Student: The target is 2-aminomuconate deaminase: MTSSNLQRELINPAGSEILYDNYHFSQGVKVGSSIWVSGQVGLNNNFQPADGIVAQTRIAFQSIESILKEAGATMADIVELTSFHIDLHGEIEAFSAVKDEYVARNYPAWTAVGVTQLAVPGLLVEIRAVAVLGSGKE

The starting nanobody is: EVQLVESGGGLVQPGRSLTLSCAASGFLSRFNAVGWYRQAPGKQRELVAAISKGRIIYADSVKGRFTISRDNAKNSIYLQMNSLRPEDTALYYCAALELRFPSIKPYWGQGTQVTVSS

In silico complex, binder last:
């Protein structure tokens, strides 16, 4: 008998532990079938913002995909996206084109909002996701 | 500022072992994480192994084959690489990571080449 599927499972892919240990948040949290993915941003492997909205959006979605995979889910299991944009009106078209590469059909709920700042200067977008394991099956 | 100098790379046959060393010009203990990354041609730099606040971390692809260790007296870290495969071929970088709120500041060595080929 498993204890409870309501116990929190922390998802911190290899290499992200420095953030968990020092900034006190997980990359993802799973409770039962539900998975909350912390906002992902377009930092490259040198921890600098990638050049431009297309590159940053791609990195952010790749990070979401990696976290979901570690939680046993896929991009198709995303039920809600929230995106935060420094220049929403100027960049939403390019952002959406990349989003279509990663979220191709059976579309989740989506909120997109403009913000004045993100955590690291030079970041253009941050993407938060919620997934339900198995919900992407058609 | 810290300088990191890697050594121990080379050409080896599959199944053999290598030990990489990294010597630092400053105390490695001041960094929040230290370890090894690698970059194969045409690919992005990826984590291999790290020590973070006493936690030892390995990439899935190297678990059970590679061992990271630290020698505080020599201010050095090591990567013992056993059962090497052609897929391990890459430029291996020593890394030190420092918290710089709200992000991280990485310090890299120049890298040492490991080539696994028959």

Tutor: The structures and the effect of every edit are computed predictions, not measurements.

Student: Numbering each chain sequentially, is the binder's L97→D mutant worse at binding than the starting design?

Tutor: Yes, it is predicted to be far worse. L97, in CDR3, rests against the target's I18 and F47. The mutant has no reliable pose, but burying a charge against those hydrophobic side chains is a likely cost. The starting design remains the parent, meaning the best design so far.

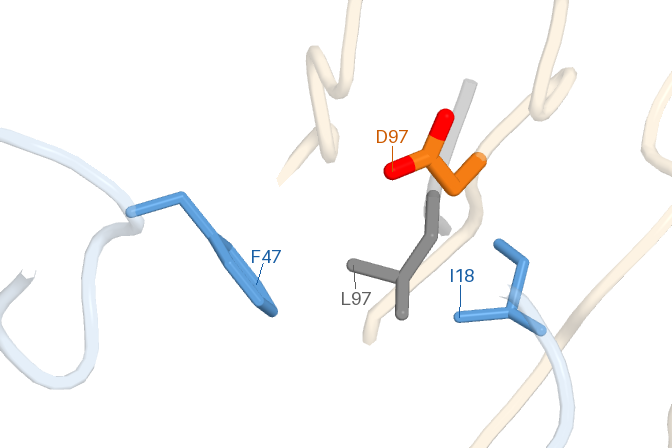
L97→D is laid onto the parent's pose, with the old side chain gray, the new one orange, and target I18 and F47 blue. In every panel, a dashed line is a polar contact in that particular model; the discussion ignores those that don't recur across predictions.

Student: What consequence does F101→V have for binding?

Tutor: Predicted binding becomes much weaker. F101, in CDR3, lies against the target's Y23 and makes a backbone hydrogen bond to it. The mutant cannot be placed with confidence; perhaps short, branched valine fails to reach the tyrosine ring.

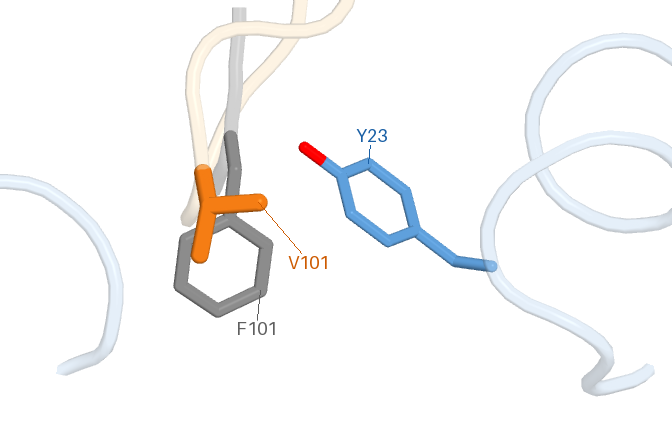
F101→V is shown with target Y23.

Student: I'm thinking about N32→Q. Is it worth it?

Tutor: Not for binding; little change is expected, so the parent stays. This CDR1 residue still touches the target's I18, and the longer glutamine also reaches N22. Meanwhile, binder L99 loses contact with target Y23, which may offset any gain.

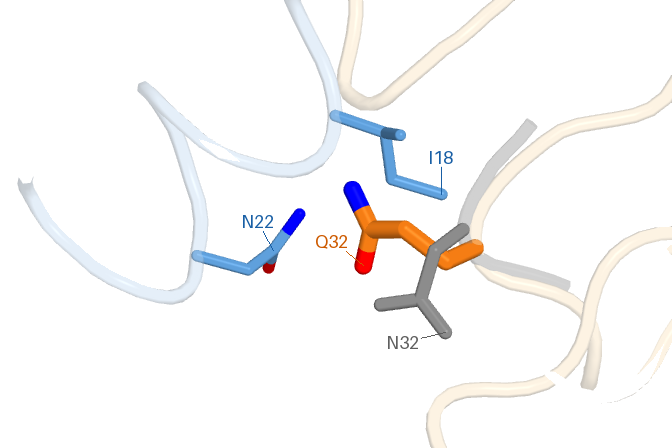
N32→Q is shown with target I18 and N22.

Student: Is the mutant with I57→V, L99→V, F101→I and P102→I worse than the parent?

Tutor: Yes, its predicted binding is worse. V57 in CDR2 and V99 in CDR3 keep their partners. I101 retains the backbone hydrogen bond to target Y23 but no longer packs against it, and I102 only grazes target A119 and V120, where proline sits snugly. Hydrogen bonds also shift elsewhere. Looser CDR3 packing is a plausible cause, though no single edit can be blamed.

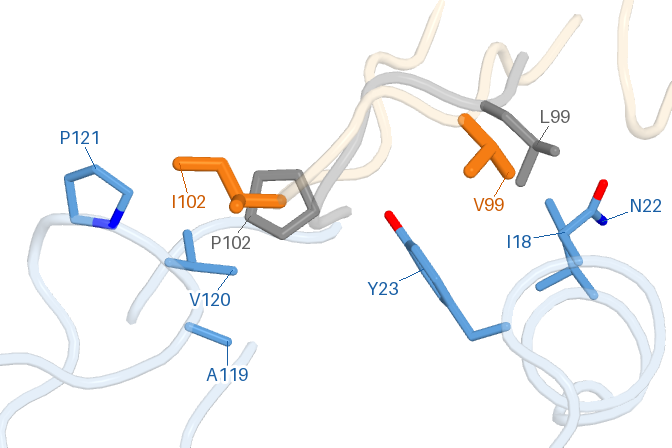
L99→V and P102→I are shown with target I18, N22, Y23, A119, V120 and P121.

Student: What do R55→D and L99→Q together do to binding?

Tutor: It is predicted to become far weaker. In the parent, CDR2's R55 lies along the target's E17 and forms a salt bridge with D21, while L99 covers target I18, N22 and Y23. No dependable pose emerges for the mutant. Aspartate would face two acids, and glutamine would put a polar group on a largely hydrophobic patch, so either could hurt.

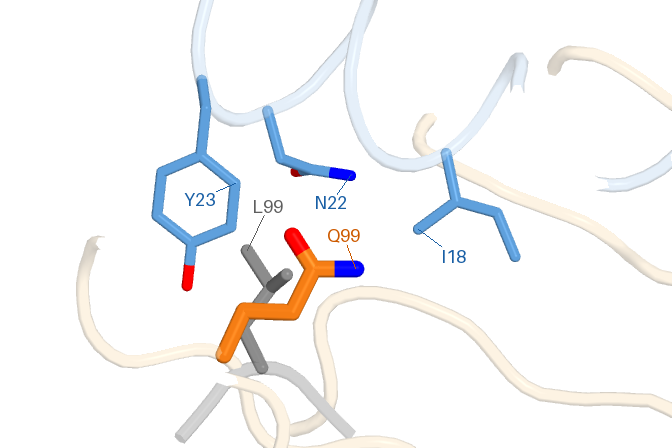
L99→Q is shown with target I18, N22 and Y23.

Student: Would I57→L be worth making?

Tutor: Probably not; binding is predicted to fall. Isoleucine touches the target's A14 and E17, whereas leucine keeps only E17, and binder P102 loses target V120. The two side chains are the same size, so shape seems to matter here.

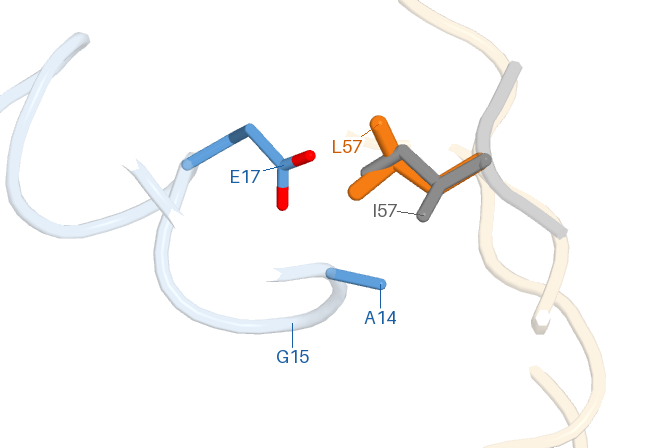
I57→L is shown with target A14, G15 and E17.

Student: Does the mutant with N32→I and I57→Y bind worse than the parent?

Tutor: No, they are predicted to be comparable, and neither edit is kept. Binder position 32 trades target I18 for N22. Y57 gives up target A14, keeps E17, reaches I18 and hydrogen-bonds to D21. Elsewhere, binder Y37 gains target F47 while binder L97 loses target I18, among other exchanges that appear to cancel.

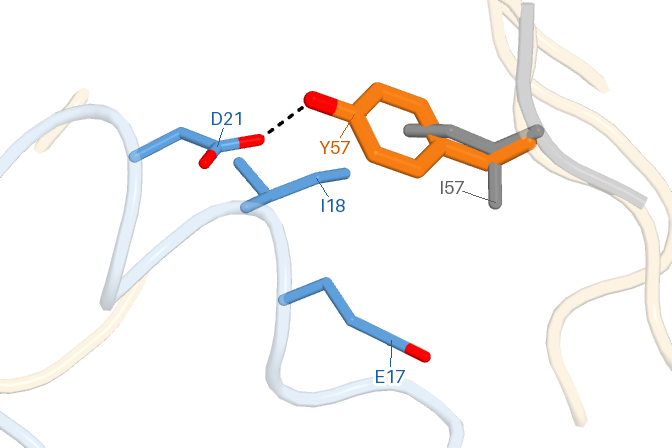
I57→Y is shown with target E17, I18 and D21, with the parent laid onto the mutant's pose.

Student: What consequence does F101→K have?

Tutor: Essentially none; predicted binding is about the same, and F101 stays. Lysine preserves both the backbone hydrogen bond and the packing with target Y23. Its long aliphatic stem can probably stand in for the ring. Taken with the valine and isoleucine mutants, this suggests that reach, or the absence of branching next to the backbone, matters more than aromaticity.

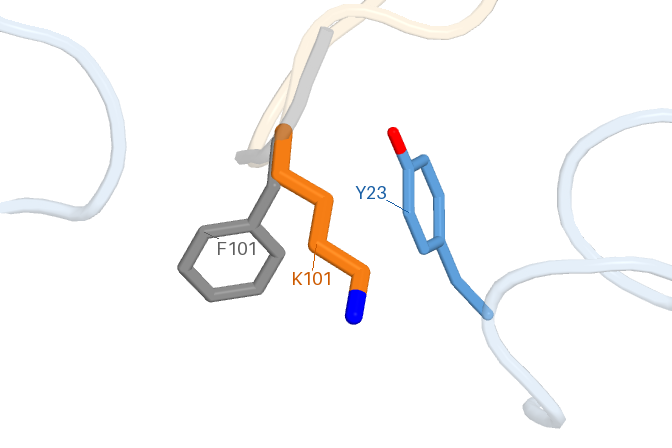
F101→K is shown with target Y23.

Student: How about I57→S, L97→M, L99→F and S103→Y together? Are they worth it?

Tutor: Probably, yes. A gain in binding is predicted, and this mutant becomes the parent. In CDR3, Y103 keeps serine's backbone hydrogen bond to target Y23 and extends onto V120 and P121. F99 covers target I18, N22 and Y23 as leucine does, but with a broader face. M97 holds target F47 and lets go of I18, while S57 loses target A14 and merely brushes E17. The added aromatic surface may drive the gain, but the edits are not separated here.

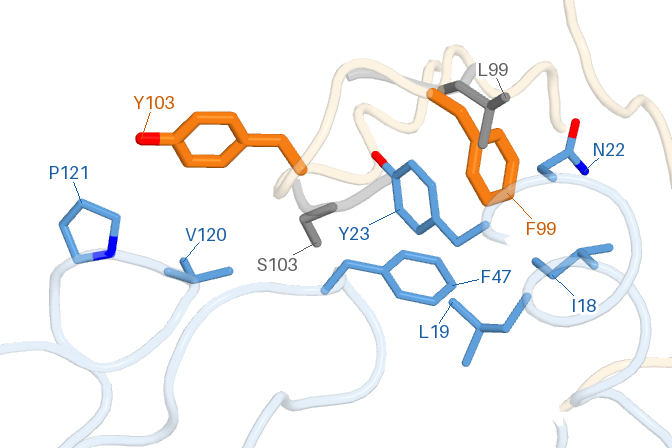
L99→F and S103→Y are shown with target I18, L19, N22, Y23, F47, V120 and P121.

Student: Is the F99→Y mutant worse than this new parent?

Tutor: Yes, far worse in predicted binding. Tyrosine still meets target N22 and Y23 but loses I18, and the hydrogen bonds from binder S52 to target N22 and from binder R100's backbone to target Y23 disappear. The only addition is a hydroxyl, so this site seems to have little room or tolerance for a polar tip.

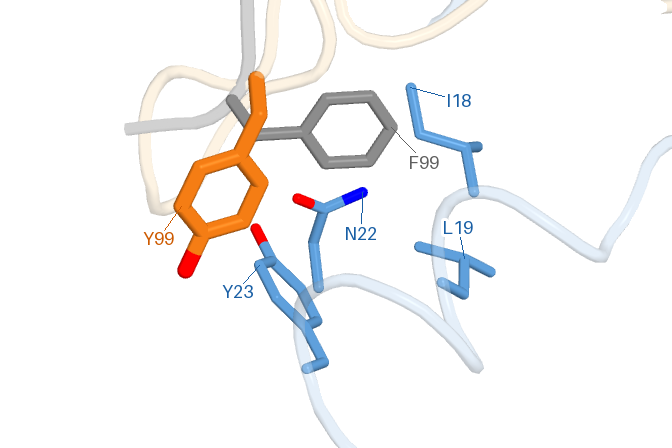
F99→Y is shown with target I18, L19, N22 and Y23.

Student: What happens to binding with N32→Y, F99→Y, P102→M and Y103→M?

Tutor: It is expected to become much weaker. In the parent, N32 hydrogen-bonds to target N22, and P102 and Y103 cover the target loop from A119 to P121. The mutant's pose is too uncertain to show what survives. F99→Y is very damaging alone, so this says little about the other edits.

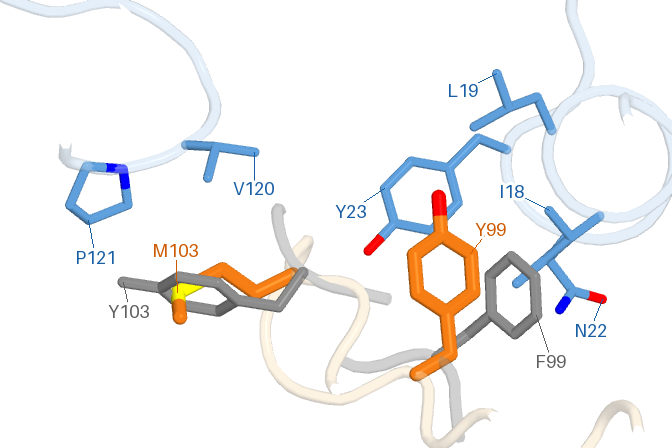
F99→Y and Y103→M are shown with target I18, L19, N22, Y23, V120 and P121.

Student: I'm considering S57→D. Is it worth it?

Tutor: Probably not; binding is predicted to fall sharply. Serine hardly meets the target's E17, but aspartate puts a negative charge close to that glutamate, and repulsion is the likely penalty. Farther off, binder N32 loses its hydrogen bond to target N22, and binder P102 and P106 lose target V120 and N46, respectively.

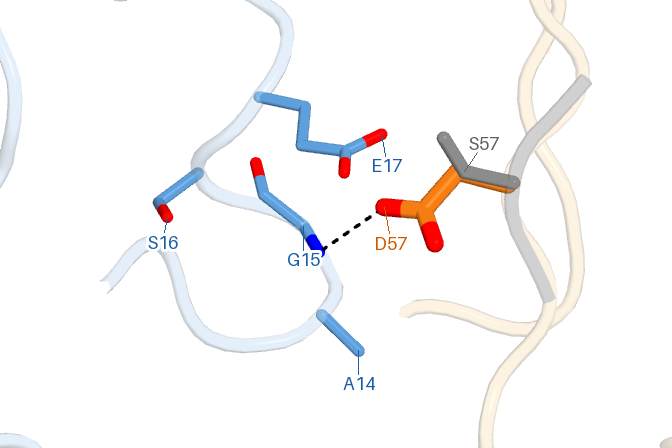
S57→D is shown with target A14, G15, S16 and E17.

Student: Is the I56→A mutant a worse binder than the parent?

Tutor: No, the predictions are comparable, and I56 stays. Neither side chain at this CDR2 position makes lasting contact with the target, which probably explains the indifference. Nearby contacts shuffle, with binder S52 switching its hydrogen bond from target N22 to D21.

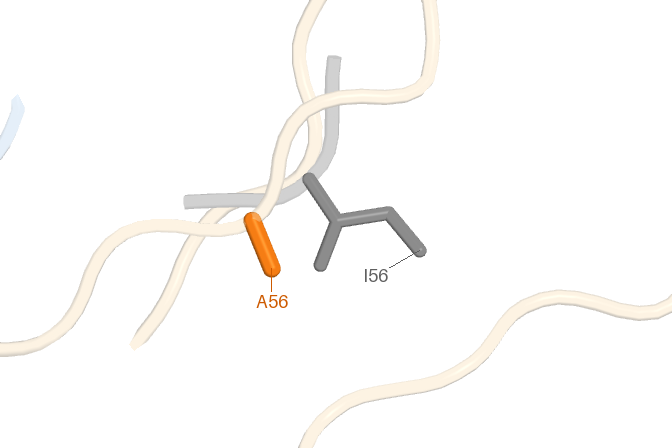
I56→A is shown with no target residue close enough to draw.

Student: What effect does A33→V have on binding?

Tutor: Predicted binding becomes stronger, and the edit is carried forward. Alanine at this CDR1 position scarcely reaches the target's I18, whereas valine packs against it. Binder S52 also gains packing with target D21. The extra methyl groups probably fill a small gap beside a hydrophobic residue of the target helix.

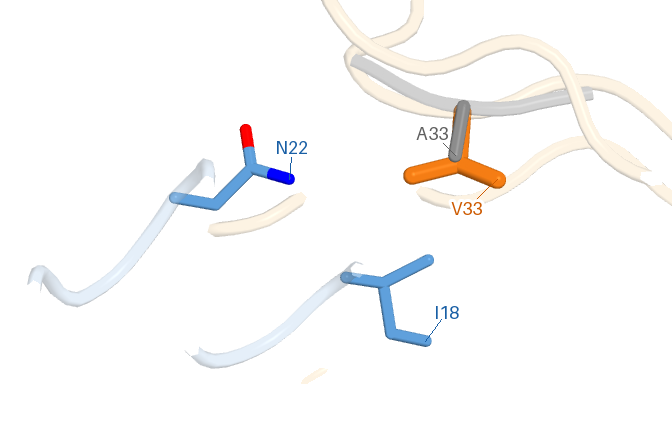
A33→V is shown with target I18 and N22.

Student: Is S57→I worth making?

Tutor: Probably, yes. Binding is predicted to improve, so the starting isoleucine returns to the parent. It settles against the target's E17, which serine only skims, although binder L47 loses target G15 and binder S52 loses its packing with target D21. Isoleucine presumably fits along the glutamate's nonpolar stem. This hints that the earlier group of edits succeeds despite its serine.

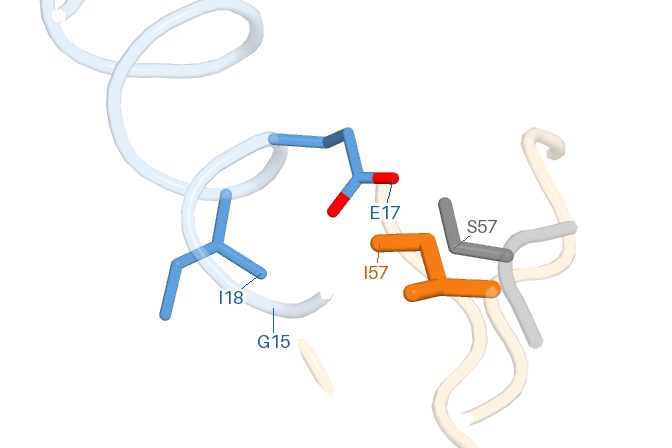
S57→I is shown with target G15, E17 and I18.

Student: Is the mutant with Y58→F and K105→T worse than the parent?

Tutor: No, it is predicted to bind better, and both edits are kept. Position 58 in CDR2 only grazes target A14 with either ring, and position 105 in CDR3 has no consistent target contact before or after. Binder R55 even loses its packing against target D21. The contacts don't explain this gain, and neither edit can take the credit alone.

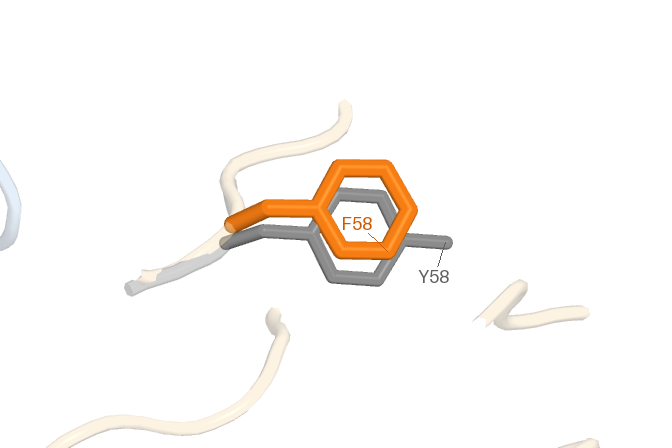
Y58→F is shown with no target residue close enough to draw.

Student: What consequence do F99→N and Y103→D have?

Tutor: Predicted binding becomes far weaker, so the parent stands. N99 keeps target N22 and Y23 but loses I18. D103 loses the backbone hydrogen bond to target Y23 and the packing with V120 and P121. Swapping both rings for small polar groups probably leaves those hydrophobic surfaces poorly covered, though each edit's share is unknown.

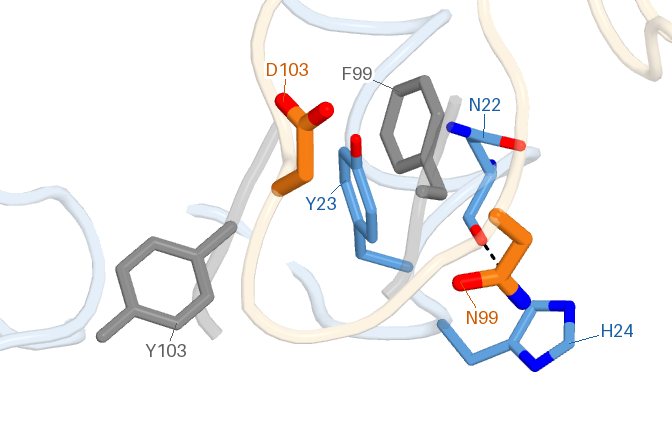
F99→N and Y103→D are shown with target N22, Y23 and H24, with the parent laid onto the mutant's pose.

Student: Which design is best overall?

Tutor: It is the current parent: EVQLVESGGGLVQPGRSLTLSCAASGFLSRFNVVGWYRQAPGKQRELVAAISKGRIIFADSVKGRFTISRDNAKNSIYLQMNSLRPEDTALYYCAAMEFRFPYITPYWGQGTQVTVSS

It differs from the start by A33→V, Y58→F, L97→M, L99→F, S103→Y and K105→T. Its predicted binding is far better, and its interface is modelled with confidence.

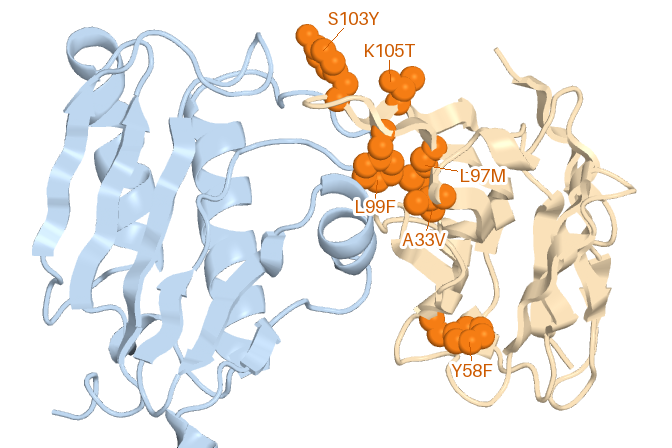
The final complex is shown with the target pale blue, the binder pale orange, and side chains that differ from the start as orange spheres.

Student: What does this target want from a binder?

Tutor: The predictions favor hydrophobic cover over I18 and Y23 on the target's helix, and over F47 and A119 to P121 in its loops. The binder's CDR3 supplies most of it, with methionine or leucine at 97, phenylalanine at 99, a side chain with reach at 101, proline at 102 and tyrosine at 103, though the evidence for the last two comes from combined edits. V33 adds packing against target I18, and the unedited I104 and P106 cover target F47.

Around that core, the favored design has CDR3 backbone hydrogen bonds to target Y23, polar contacts from N32, S52 and K53 to target D21 and N22, and framework hydrogen bonds to target N45 and N46. It also keeps binder R55 paired with target D21 and binder I57 against target E17.

The predictions disfavor acidic residues facing the target's E17 and D21, aspartate at binder position 97, polar groups at 99, valine at 101 and leucine in place of I57.